Designing a nanobody against a Chitinophagaceae DNA-binding protein

The target is a DNA-binding protein from Chitinophagaceae, possibly a single domain of it: MCKFITVALAAMITSFSVSAQTKITPDEAAKHIGDSVIVCGKIFGGRYFDKGENKITLLNMGAAYPQSPLTIVIEEAGRKNFTLKPEEFYTDKEVCISGVIKEFKGKPQIIVAKEADIVVKK

The starting nanobody, numbered sequentially like the target: QVQLQESGGGLVQAGGSLRLSCAASERLSDDYSVGWFRQGPGKEREFAAAINFYDDSTYYADSVKGRFTISRDNDKNTVYLQMNSLKPDDTAVYYCAAGGISNPYIPLTEKDADYWGQGTQVTVSS

Here is the predicted structure of the unmutated complex.
């Protein structure tokens, strides 16, 4: 008769740290300063500031300027990774953006570096 | 073409206050930034304060932070510089300047300033 040596299946409860990003709307951005989020909403417009050496691209997410609750920032180094003009192409599109909510002078923003960071919803 | 006219300069004792006004000859769009530069005796002209009209962000030189406040009244096409707790080192000619925004996260620079007022003298006696 074989001994049942049941190797006790040690239920190793491995705590998987699931790094799930919180999904938010643009209006919630101010409550998530410092958080990595997925934000989905409409781009209402944008502007490329291209005068001088310190160029920048801004998109207004969630409402039209100046009431926009979230600004999408494309630094000039990142703009070269776009094959389209972001301020023209994304206007009036519903998008999802993954990133860290930052704050500049009390205004929430997300910095994106490439087209893949902005996913257009179908 | 935009013309800028400063007013409100004068003589004031240390610790006192003045309000400078910069009236623009026409309404400036949200493509513009307006600021104040100052030149003290024997010194180079330096940045003091600016407001960009894109999002109303304000910028201050370290030497004036907490004492000076820039604001605007769009109905009057006017930008104000409220100067409190004035020191003798604040003695300068104050110039209003305006220019198209090159980056709204950076204060107006002299290089980007297309329009300048004639200057108004501020003298702070000890």
């Amino acid at each position: 008769m074989c001994k049942f040596i049941t190797v006790a299946l040690a239920a190793m409860i491995t705590s998987f740290s699931v790094s799930a990003q919180t999904k938010i709307t643009p209006d919630e951005a101010a409550k998530h300063i410092g958080d990595s989020v997925i934000v989905c909403g409409k781009i209402f417009g944008g502007r490329y500031f291209d005068k001088g050496e310190n160029k920048i691209t801004l998109l207004n997410m969630g409402a039209a300027y100046p009431q926009s609750p979230l600004t999408i920032v494309i630094e000039e180094a990142g703009r070269k990774n776009f094959t389209l003009k972001p301020e023209e192409f994304y206007t009036d599109k519903e998008v999802c953006i993954s990133g860290v909510i930052k704050e500049f002078k009390g205004k929430p923003q997300i910095i994106v570096a490439k087209e893949a960071d902005i996913v257009v919803k179908k | 073409q935009v013309q800028l006219q400063e007013s409100g300069g004068g003589l004031v004792q240390a610790g006192g206050s003045l309000r400078l006004s910069c009236a623009a000859s026409e309404r400036l769009s949200d493509d513009y930034s307006v600021g104040w530069f100052r030149q003290g005796p024997g010194k180079e002209r330096e940045f003091a304060a600016a407001i960009n009209f894109y999002d109303d962000s304000t910028y201050y030189a370290d030497s004036v932070k907490g004492r000076f406040t820039i604001s605007r009244d769009n109905d009057k096409n006017t930008v104000y510089l409220q100067m409190n707790s004035l020191k003798p080192d604040d003695t300068a000619v104050y110039y209003c300047a305006a220019g198209g925004i090159s980056n709204p996260y950076i204060p107006l620079t002299e290089k980007d300033a297309d329009y300048w007022g004639q200057g108004t003298q501020v003298t702070v006696s000890s």

All structures and binding outcomes here are computed predictions, untested by experiment.

1. Would the nanobody's CDR2 mutation D55L outcompete the starting design, our first reference? Yes, by a large predicted margin. The aspartate forms a salt bridge and a backbone hydrogen bond with target K107, whereas leucine rests against target F104. Binder Y59 also reaches F104, and binder D30 gains a hydrogen bond to target Y65. Covering the aromatic ring seems worth more than the charge pair. This candidate becomes the reference.

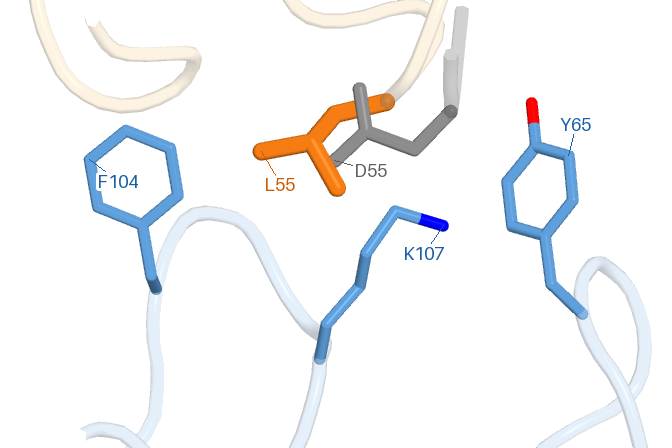
D55L near target Y65, F104 and K107, with the old side chain gray, the new one orange and target residues blue. Only one of the repeated predictions is pictured each time, with dashes for its possible hydrogen bonds; the text follows the consensus of the predictions, so the two can differ.

2. Does S57V, also in CDR2, outperform the reference? Yes, it is predicted to bind better. Serine only grazes target F104 and K105, while valine settles against K105 and K107, probably suiting the nonpolar stems of those lysines. Binder L55 also recovers the backbone hydrogen bond to K107. The mutation is kept.

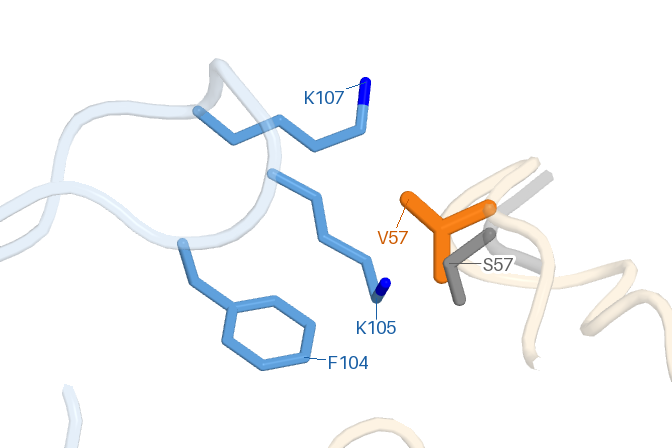
S57V beside target F104, K105 and K107.

3. Is D56Q in CDR2 a gain, a loss or neutral? Neutral, in the prediction. Aspartate has no lasting contact with the target, and glutamine merely brushes target P66, while binder D31 loses its packing against target R47. The reference stands.

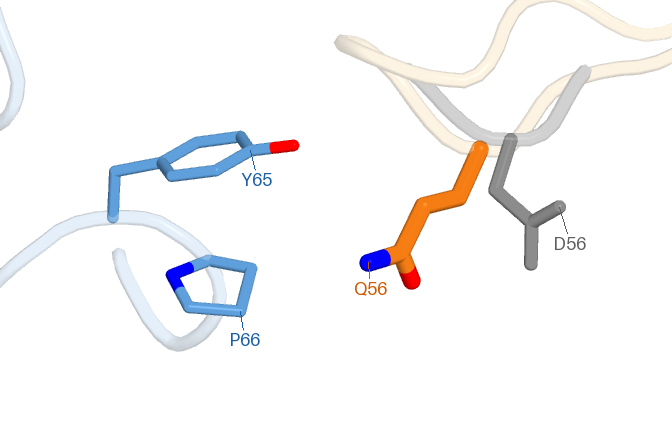
D56Q near target Y65 and P66.

4. Does the CDR3 mutation Y105L bind more tightly than the reference? No, predicted binding is essentially unchanged. Tyrosine lies against target I56, L58, V73 and F104 and hydrogen-bonds to Q109. Leucine retains only I56 and F104, and binder Y54 loses touch with target L58. A smaller hydrophobic residue apparently suffices, though the contacts do not explain why these losses cost so little. Tyrosine stays.

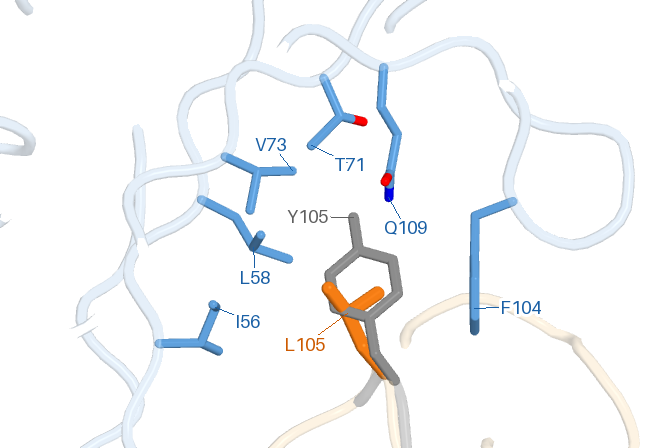
Y105L among target I56, L58, V73, F104 and Q109.

5. Would P104H in CDR3 outcompete the reference? No, it is predicted to lose heavily. Proline sits against target F49, but histidine meets target L58 and F104 instead. Binder Y54 gains a hydrogen bond to target N60, yet binder D30 and Y54 lose theirs to target Y65, and binder L55 leaves target F104. The larger, more polar ring may displace its neighbors, so proline stays.

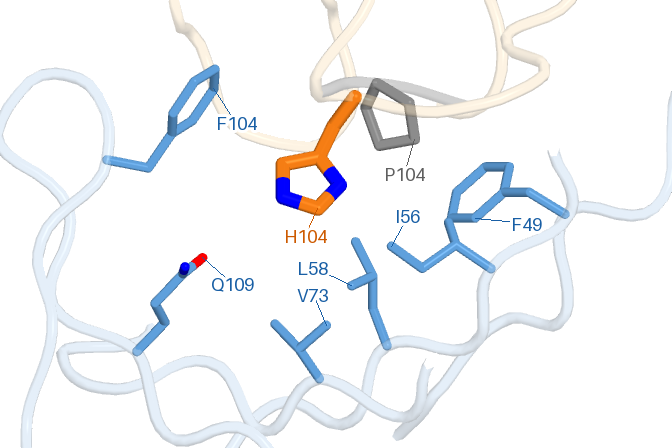
P104H with target F49, I56, L58 and F104.

6. Does Y105W outperform the reference? No, it falls far short in the prediction. Tryptophan touches target L58, F104 and Q109, but gives up tyrosine's contacts with I56 and V73 and its hydrogen bond to Q109. Binder L55 again leaves target F104, and binder G100 loses a backbone hydrogen bond to target K51. Since leucine is tolerated here, excess bulk is a likely cause. The mutation is dropped.

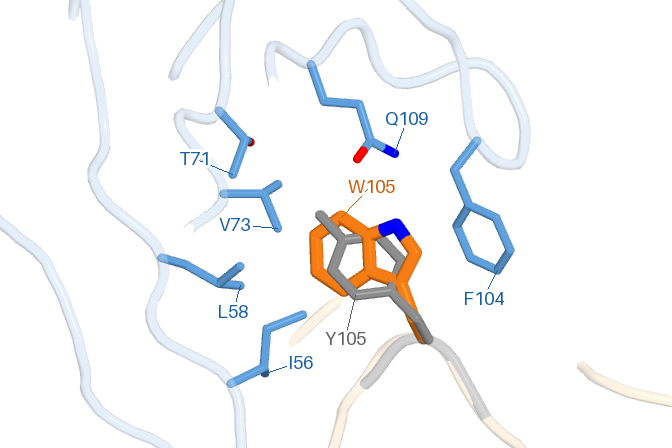
Y105W among target I56, L58, V73, F104 and Q109.

7. Do D30F, D56Q, G100K and I101V together make a gain, a loss or neither? A predicted gain. In CDR1, F30 trades aspartate's hydrogen bond to target Y65 for packing against both Y65 and R47, flat partners that suit a ring. Binder Q56 now hydrogen-bonds to the backbone of target P66. In CDR3, K100 keeps glycine's backbone bond to target K51, and V101 meets target F49 more lightly than isoleucine does. Hydrogen bonds also appear from binder Y54, framework R72 and S102 to target N60, Y65 and the K51 backbone, respectively, while binder Y54 leaves Y65 and L55 loses its bond to target K107. No single mutation can take the credit, and all four enter the reference.

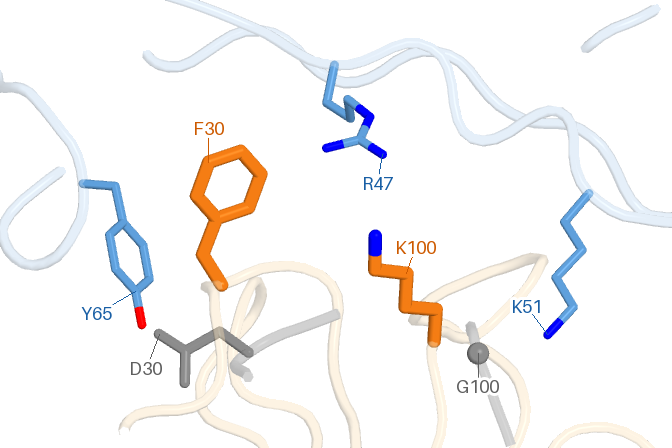
D30F and G100K with target R47, K51 and Y65.

8. Does a candidate with Y54F, T58K, S102P and Y105F bind more tightly than the reference? No, predicted binding is weaker. Much of the packing survives, and binder K58 keeps the backbone bond to target K105. However, the hydroxyls of binder Y54, S102 and Y105 are gone, along with their hydrogen bonds to target N60, the K51 backbone and Q109. Binder F53 also loses its backbone bond to target Y65. New contacts with target G46, P66 and T71 apparently fail to compensate. The blame cannot be divided, and none is kept.

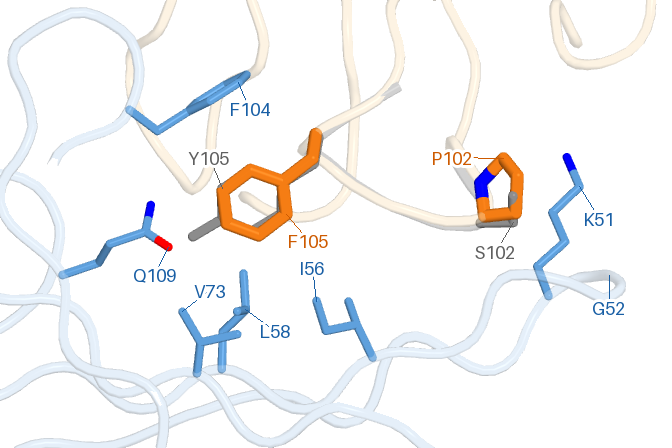
Y105F and S102P with target K51, I56, L58, F104 and Q109.

9. Would P104I outcompete the reference? No, it is expected to lose by a wide margin. Proline now touches target F49 and L58, while isoleucine keeps only F49. Next door, binder S102 and N103 lose their hydrogen bonds to the backbone of target K51 and N54. With histidine also faring badly, proline's rigid ring probably shapes the loop for these contacts. It stays.

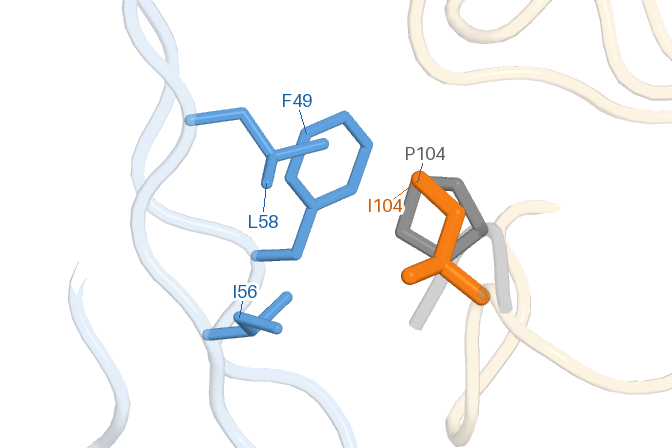
P104I beside target F49, I56 and L58.

10. Does N103G in CDR3 outperform the reference? No, it is predicted to underperform. Asparagine hydrogen-bonds to the backbone of target N54 and nestles against N54 and I56, whereas glycine only skims target F49 and I56. Binder S102 loses its bond to target K51, and binder I106 leaves N54. The asparagine seems to anchor this stretch of loop, and it is retained.

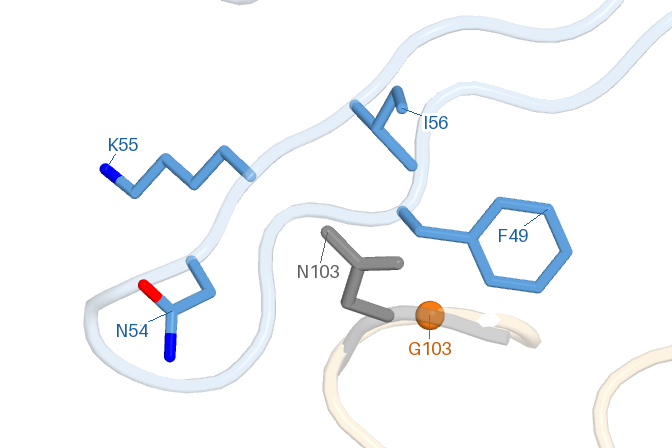
N103G near target F49, N54 and I56.

11. Is Y59L in CDR2 a gain, a loss or neutral? A large predicted loss. Leucine contacts target F104 and K105 just as tyrosine does, but binder T58 loses its backbone hydrogen bond to K105. The broad ring may hold this segment in place, although the contacts hardly explain so large a drop. The reference stands.

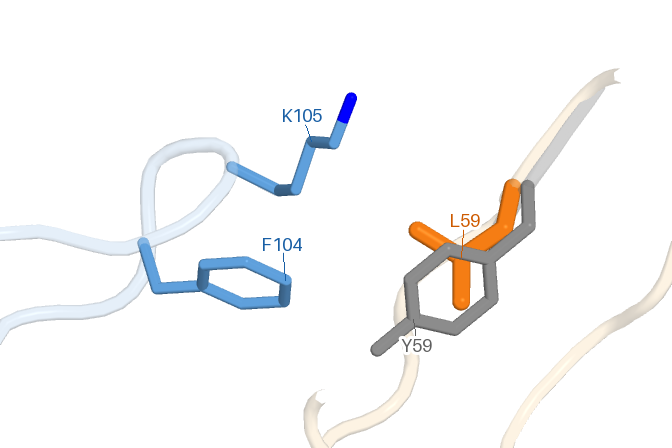
Y59L beside target F104 and K105.

12. Does a candidate with Y54N, Y59M, K100I and P104M bind more tightly than the reference? No, it is predicted to be far weaker. It has no reliable modelled position on the target, so its contacts cannot be read. It replaces residues that cover target F49, L58, F104 and K105, but no one mutation can be blamed. All are discarded.

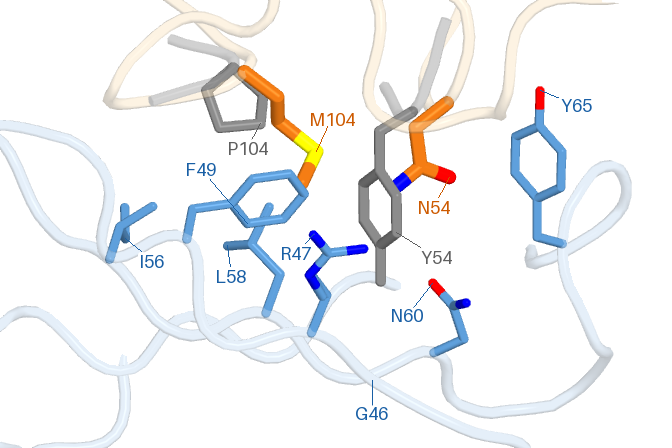
Y54N and P104M, laid onto the earlier design's pose, near target F49, L58, N60 and Y65.

13. Would Y59N outcompete the reference? No, it is predicted to fall far behind. Asparagine hydrogen-bonds to target K105 but gives up tyrosine's packing against F104 and K105. Together with the leucine result, this suggests that neither a small polar group nor an aliphatic one replaces the ring. Tyrosine stays.

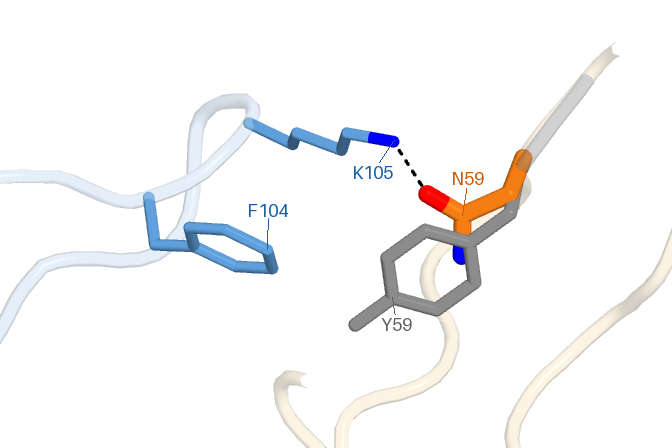
Y59N beside target F104 and K105.

14. Do D31E, L55M, S102G and P104T together outperform the reference? No, their predicted binding is far worse. Binder E31 preserves the salt bridge to target R47, but M55 only brushes target F104. Binder G102 loses serine's hydrogen bond to target K51, T104 keeps target F49 but not L58, and binder R72 loses its bond to target Y65. Losing proline fits the earlier results, though its share here is unknown. None is kept.

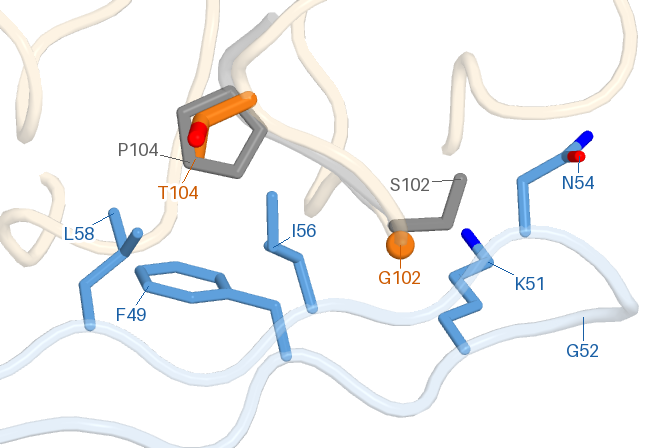
S102G and P104T with target F49, K51, N54 and L58.

15. Is the combination of Y54F, Y59G, S102P and Y105I a gain, a loss or neutral? A large predicted loss, with no trustworthy bound arrangement to inspect. The mutations remove the binder's Y59 ring and the hydroxyls that bond to target N60, K51 and Q109. Any of these could contribute, and the reference stands.

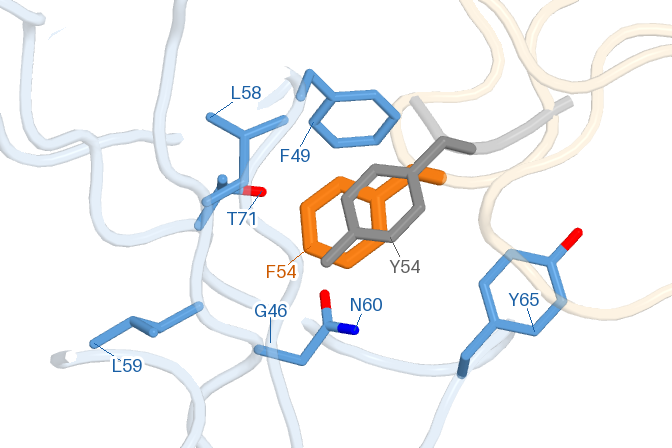
Y54F with target F49, L58, N60 and Y65.

16. Does I106Q in CDR3 bind more tightly than the reference? No, predicted binding is about the same. Both side chains lean on target N54, and glutamine adds a hydrogen bond to it, perhaps one that water supplies equally well. Isoleucine stays.

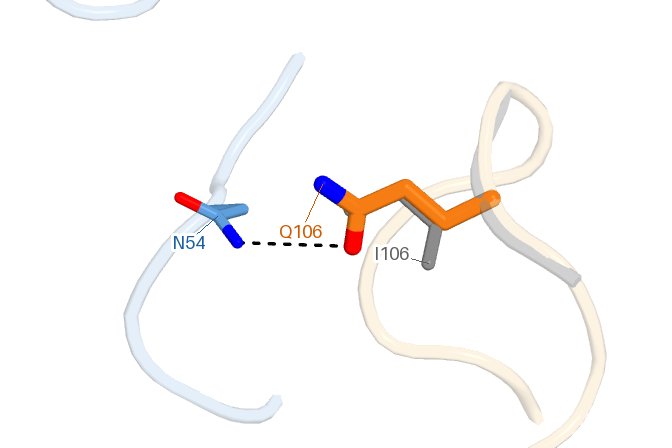
I106Q beside target N54.

The best design overall is candidate 7, carrying D30F, D55L, D56Q, S57V, G100K and I101V. Its interface is confidently modelled, and it is predicted to bind far better than the start: QVQLQESGGGLVQAGGSLRLSCAASERLSFDYSVGWFRQGPGKEREFAAAINFYLQVTYYADSVKGRFTISRDNDKNTVYLQMNSLKPDDTAVYYCAAGKVSNPYIPLTEKDADYWGQGTQVTVSS

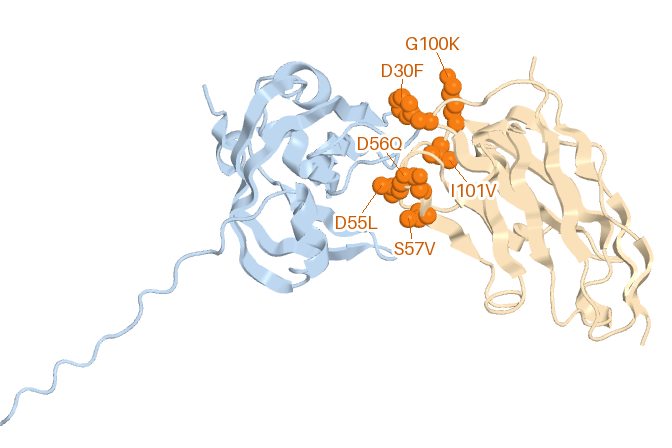
The whole final complex, with the target pale blue, the binder pale orange and side chains that differ from the start as orange spheres.

For this target, the predictions favor nonpolar cover over its F104 and the stems of K105 and K107, supplied by binder L55, V57 and Y59. Against target F49, L58 and their neighbors, they favor proline at binder position 104 and tyrosine or leucine at 105, with an asparagine at 103 bonding to the backbone of target N54. The best design also places binder F30 and D31 against target R47, and bonds binder Y54 and S102 to target N60 and K51, though these features are never tested alone. Binder positions 56 and 106 tolerate glutamine without a clear benefit. The predictions argue against replacing binder Y59 or P104, shrinking N103 to glycine, or enlarging Y105 to tryptophan, and an added hydrogen bond alone is no promise of a better design.